Biochemist: Which surface does the binder cover? The target is a VapC family toxin from a type II toxin-antitoxin system of a Gammaproteobacteria bacterium.

The target sequence is MNFWDASALVQLYLRESRVEALESILESDPNCAIWWGTHVEYASAISRREREGDLGPDQSADLFRRFDKLVLQGFHEIAPTHRLRSTARRLLRVHSLKAADALQLAAAIQVADNEPSQIGFVCLDARLNEAARREGFPILVNR

The starting 80-residue minibinder is SLEHEFKLVIFYFYIFAPPSEETFDRVDKLIAKYKKLAEKDKEKAKEVAELFKILVEKLLKGDPEAEKYIKEIEELLAQS

Structural biologist: It covers a hydrophobic patch formed by target L12, Y13, L26, L70 and F75, with E23, E27 and P30 along one edge and R65, R66, K69 and Q73 along another. Binder helix 1 lies across the patch, and helix 2 meets the basic edge. All structures and binding effects here are predictions, with no binder made or assayed.

Biochemist: What happens with the binder mutations K7I, F11V and F24Q?

Structural biologist: In helix 1, K7 touches target P30 and N31, while F11 nestles among target L26, P30, C32, L70, G74 and F75. F24, in helix 2, lies against target R65, R66 and K69. Predicted affinity is lower, so the starting design remains the incumbent, our best so far. I7 loses the hydrogen bond to N31, V11 reaches only L26 and L70, and Q24 hydrogen-bonds to target D62 and R65. Those new bonds probably cannot replace the aromatic packing.

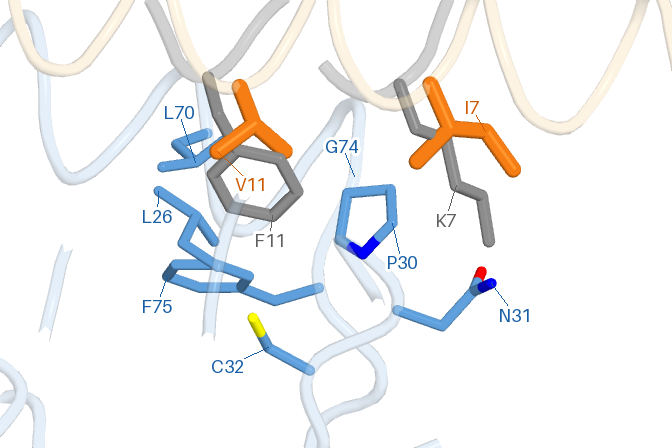
F11V and K7I near target L26, P30, N31 and L70, with old side chains gray, new ones orange and target residues blue. These views use one predicted model apiece and draw its polar contacts as dashes; the text counts only contacts that most of the models share.

Biochemist: And Y14K, E21P and F24L?

Structural biologist: Y14, in helix 1, rests on target K69, L70 and Q73. In helix 2, E21 forms a salt bridge with target R65, and F24 covers the same basic edge. The modelled interaction gets much weaker, with no reliable placement of the binder. Lysine may be repelled there, and proline may distort helix 2.

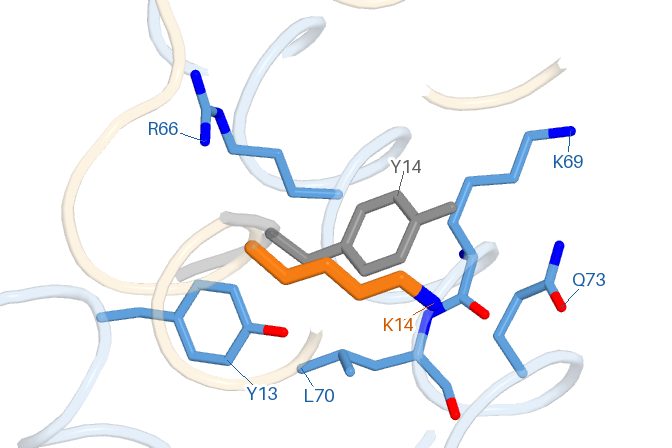
Y14K overlaid on the earlier design's pose, beside target R66, K69, L70 and Q73.

Biochemist: What about D28S alone?

Structural biologist: D28, in helix 2, pairs with the charge of target K69. The mutation is predicted to be beneficial and is carried forward. S28 still touches K69 and gains a backbone hydrogen bond with target Q73, which also gains a hydrogen bond with binder Y14 and packing with binder I31. A better fit around Q73 may outweigh the lost salt bridge.

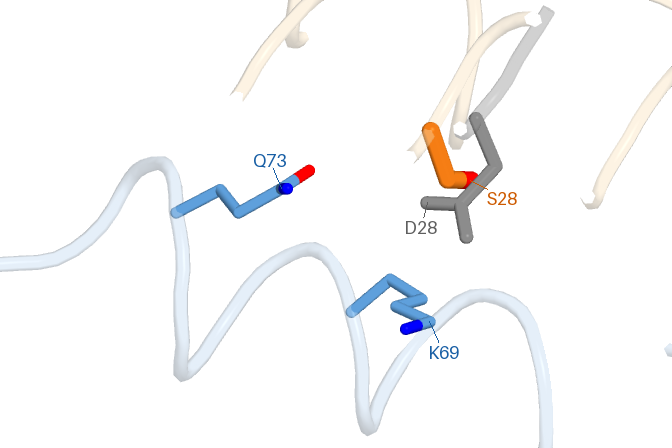
D28S with target K69 and Q73.

Biochemist: How does the mutant with L8Y, I15Q, S28T and I31V fare?

Structural biologist: In helix 1, L8 touches target E27 and P30, and I15 sits against target L12, Y13 and L70. S28 and I31 both meet target Q73. Predicted affinity is far lower, and no dependable complex emerges. Polar glutamine on the hydrophobic patch is a plausible cause, though its effect is not isolated.

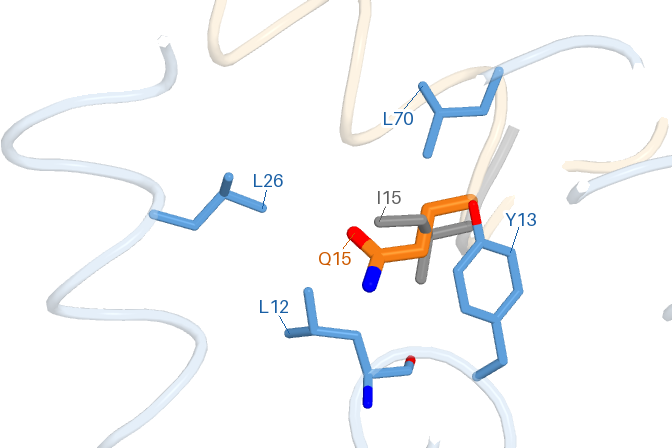
I15Q among target L12, Y13, L26 and L70.

Biochemist: What do H4R, F11W, A17K and P19E do?

Structural biologist: H4, early in helix 1, contacts target E27 and P30, and F11 occupies the hydrophobic patch. In the following loop, A17 has a backbone hydrogen bond with target R66, which P19 only grazes. The combination is predicted to be strongly deleterious. W11 extends to target L9 and L12, but binder I15 loses target L70, and K17 lies against R66. Crowding by tryptophan and repulsion between lysine and arginine could both contribute.

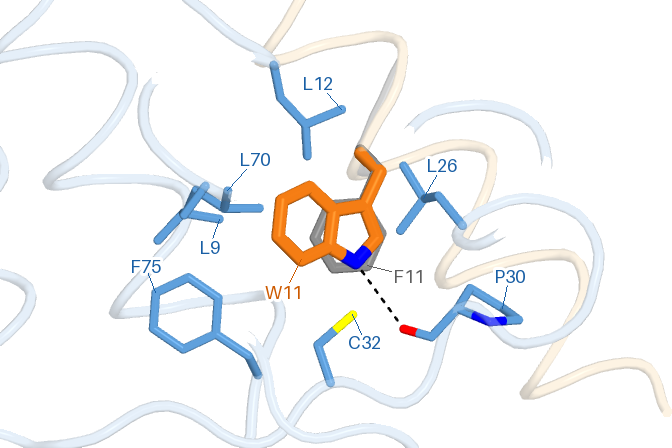
F11W with target L9, L12, L26, L70 and F75.

Biochemist: And F11H by itself?

Structural biologist: F11 contacts target L26, P30, C32, L70 and F75. The modelled interaction gets weaker. Histidine hydrogen-bonds to the P30 backbone but no longer reaches C32, suggesting that this pocket suits a nonpolar ring better than a polar one.

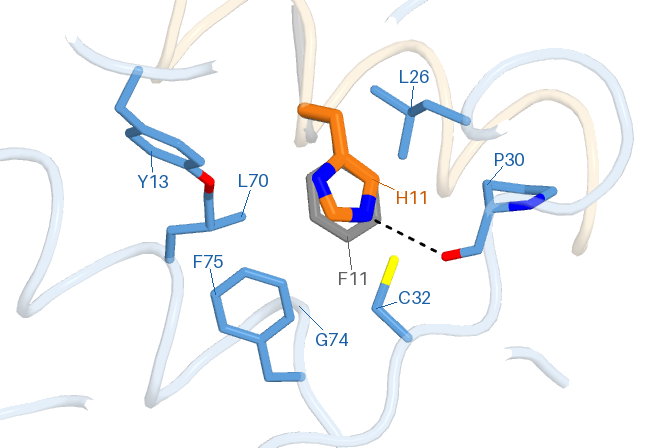
F11H beside target L26, P30, C32 and F75.

Biochemist: What comes of A17D, P19Y, E21R and F24D?

Structural biologist: A17 and P19 adjoin target R66, E21 now just brushes target R65, and F24 lies along both arginines and target K69. Predicted affinity is much lower, leaving the binding geometry uncertain. Aspartate might seem suited to this basic edge, but it probably cannot replace a ring lying against those long side chains. R21 may also add repulsion.

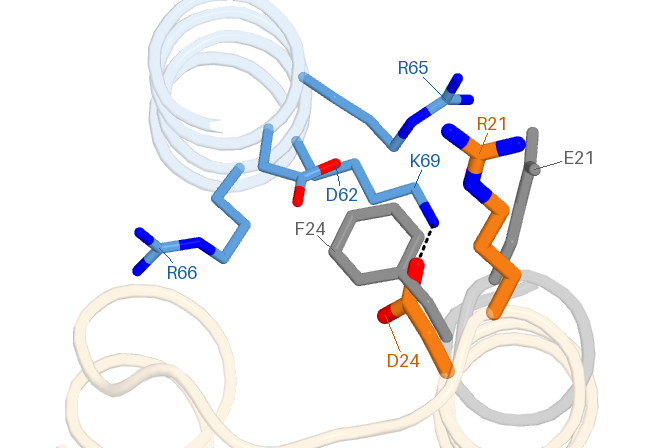
F24D and E21R near target D62, R65, R66 and K69.

Biochemist: How about F11L, I15L and K35R?

Structural biologist: F11 and I15 cover the hydrophobic patch, while K35, in helix 2, hydrogen-bonds to the backbone of target Q73. Together the mutations are predicted to be deleterious. L15 and R35 keep their predecessors' partners, whereas L11 loses target C32. Shape may matter as well as hydrophobicity, although no single mutation can be blamed.

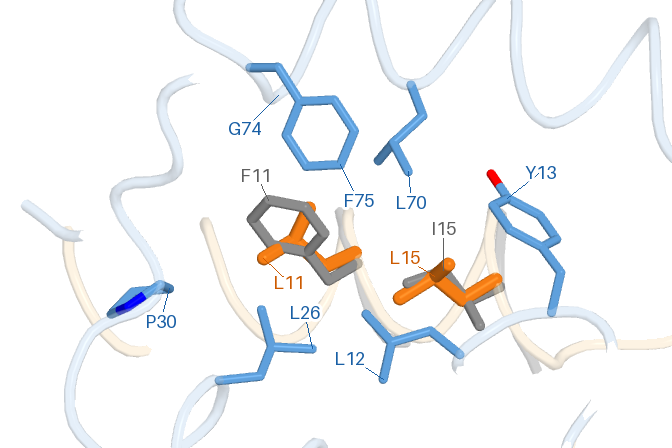
F11L and I15L with target L12, Y13, L26, L70 and F75.

Biochemist: What is the effect of L8K, I10L and P19A?

Structural biologist: L8 lies on target E27 and P30. I10, also in helix 1, only skims target L70, Q73 and G74, as P19 does target R66. Predicted affinity is higher, and this mutant becomes the incumbent. K8 forms a salt bridge with E27, L10 settles against Q73, and binder Y12 gains a hydrogen bond to target E23, while A19 stays peripheral. Charge pairing and closer packing may share the credit.

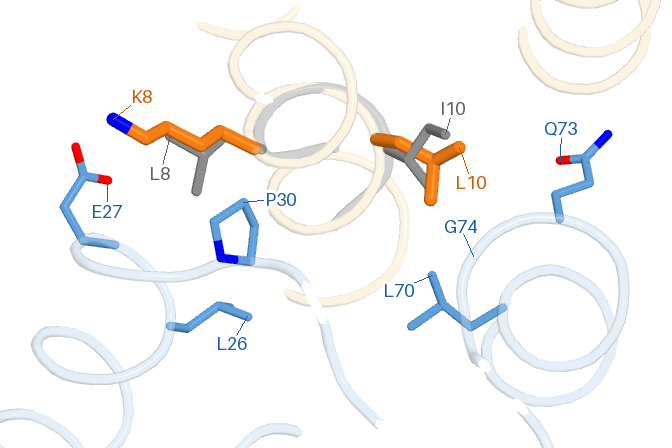
L8K and I10L beside target E27, P30 and Q73.

Biochemist: And L10I, F11P, A19P and S28D?

Structural biologist: L10 touches target Q73, F11 fills its pocket, A19 grazes target R66, and S28 meets target K69. The modelled interaction becomes far weaker. D28 regains its salt bridge, but P11 reaches only target L26, and binder H4 and K7 lose target P30. The other mutations restore starting residues, so proline is the main suspect, since it removes the aromatic ring and probably disrupts helix 1.

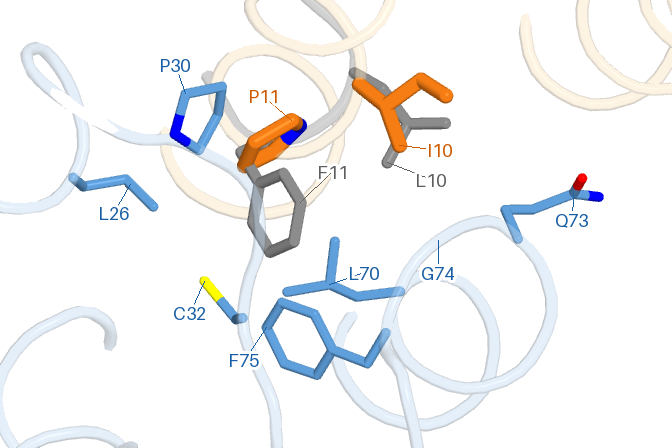
F11P and L10I near target L26, P30, L70 and Q73.

Biochemist: Where do H4R, F16N and A32E lead?

Structural biologist: H4 rests on target P30. F16, ending helix 1, contacts target L12, R15 and E23, and A32, in helix 2, scarcely reaches target Q73. This mutant has lower predicted affinity. E32 gains a salt bridge with target K69 and N16 hydrogen-bonds to R15, but binder Y12 loses E23. Losing the ring's packing may outweigh the polar gains.

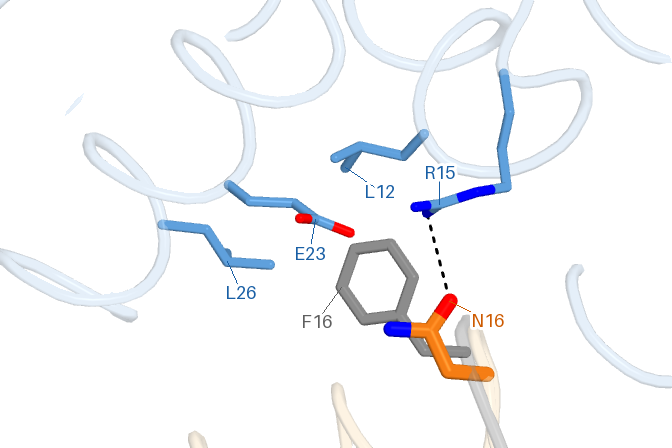
F16N with target L12, R15, E23 and L26.

Biochemist: What about Y14W, F16Y and I31N?

Structural biologist: Y14 lies against target K69 and L70 and hydrogen-bonds to target Q73, which I31 brushes. F16 contacts target L12, R15 and E23. The set is predicted to be highly deleterious, and there is no trustworthy pose to explain why. The enlarged aromatic side chains may fit poorly, or asparagine may destabilize helix 2.

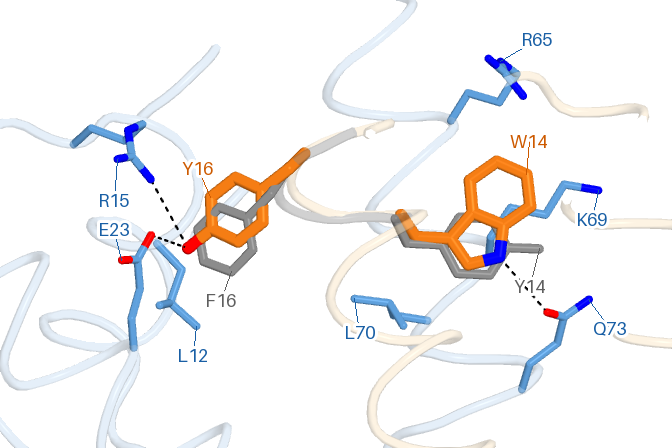
Y14W and F16Y near target R15, E23, K69, L70 and Q73.

Biochemist: How do H4R, I31F, A32E and E72K turn out?

Structural biologist: H4 touches target P30, I31 and A32 lightly meet target Q73, and E72, in helix 4, has no persistent target contact. The modelled interaction gets stronger, so all four join the incumbent. R4 hydrogen-bonds to the backbone of target S28, while E32 forms a salt bridge with target K69 and a hydrogen bond with Q73. These bonds plausibly help. F31 remains marginal and K72 has no lasting target partner, so contacts do not explain any contribution from them.

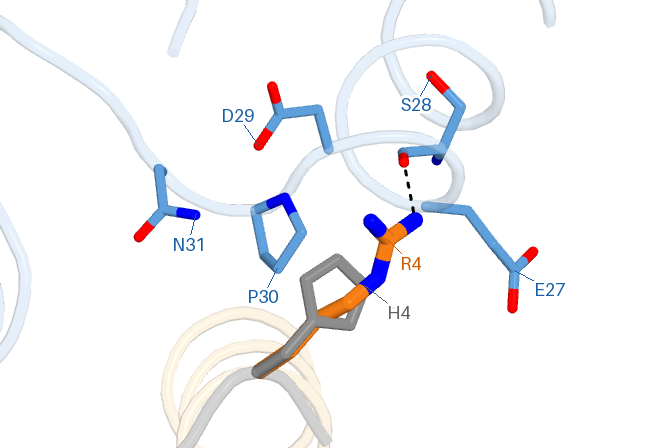
H4R beside target E27, S28 and P30.

Biochemist: What does F16N do alone?

Structural biologist: In this incumbent, F16 lies against target R15 and E23. Predicted affinity is far lower. N16 again hydrogen-bonds to R15, and binder Y12 again loses E23. The ring probably provides packing of its own and helps position that tyrosine. This also suggests that F16N masks a benefit in the earlier mutant containing H4R and A32E.

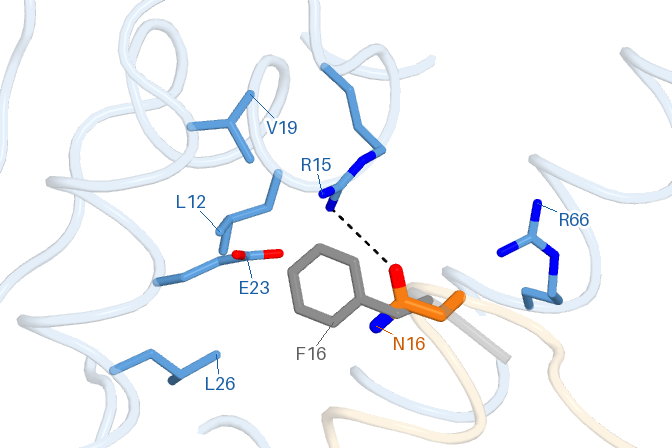
F16N among target L12, R15, V19 and E23.

Biochemist: And F11H, F16N and K29E together?

Structural biologist: F11 contacts target L26, C32, L70, G74 and F75, and F16 covers target R15 and E23. K29, in helix 2, has no stable target partner. The modelled interaction is much weaker. H11 hydrogen-bonds to the backbone of target P30 and N16 to R15, while E29 stays unengaged. Once more, polar bonds seem a poor exchange for phenylalanine packing.

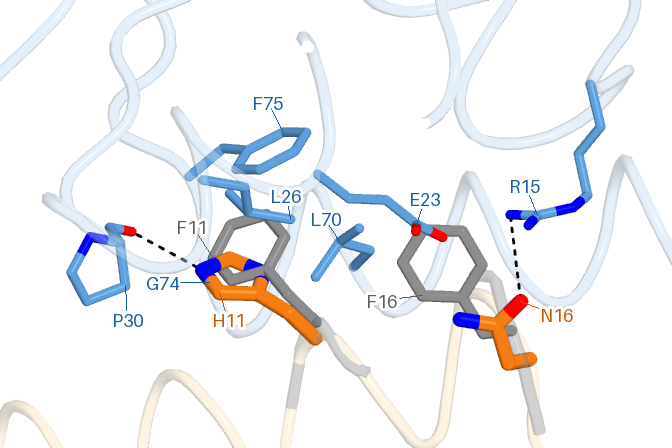
F11H and F16N with target R15, E23, L26, P30 and L70.

Biochemist: What about F11H alone in this incumbent?

Structural biologist: F11 starts with those same pocket contacts. The mutation is predicted to be deleterious and is not kept. H11 touches target L26, P30 and L70 but loses target C32, G74 and F75, consistent with a smaller, more polar ring filling the pocket less well.

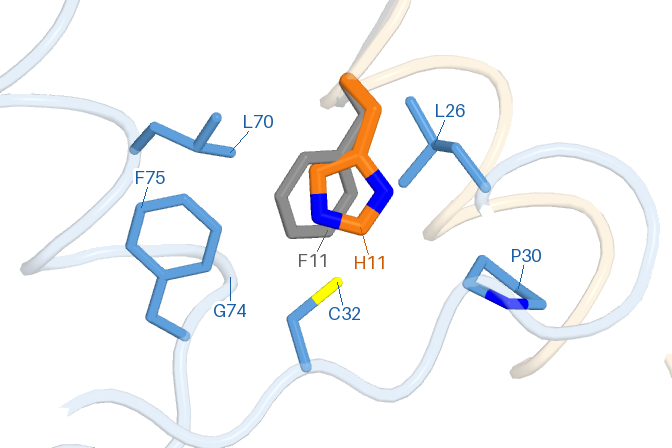
F11H near target L26, P30, C32, L70, G74 and F75.

Biochemist: Which design is best overall?

Structural biologist: The incumbent carrying H4R, L8K, I10L, P19A, D28S, I31F, A32E and E72K. Its predicted affinity is far higher than the starting design's, and its interface is modelled with confidence.

Its sequence is SLEREFKKVLFYFYIFAPASEETFDRVSKLFEKYKKLAEKDKEKAKEVAELFKILVEKLLKGDPEAEKYIKKIEELLAQS

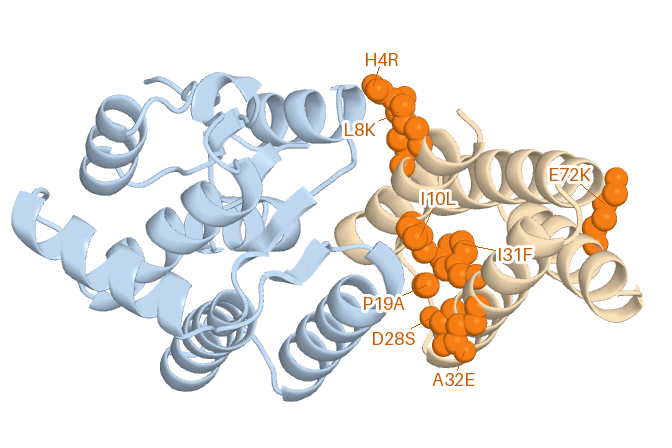
The whole final complex, with the target pale blue, the binder pale orange and side chains that differ from the start as orange spheres.

Biochemist: So what does this target want from a binder?

Structural biologist: The predictions favor phenylalanine at binder position 11, in the hydrophobic pocket, and at 16, against target R15 and E23. They also prefer serine to aspartate at binder position 28. Single mutations support those choices. Combined mutations suggest keeping binder I15 on the hydrophobic patch and binder Y14 and F24 along the basic edge.

Around that core, the favored design has arginine at 4 reaching the target backbone, lysine at 8 near target E27, leucine at 10 against target Q73, and glutamate at 32 pairing with target K69, though none is assessed alone. The predictions argue against proline within the interface helices, added positive charge facing the basic edge, and resizing the core side chains or trading their packing for hydrogen bonds.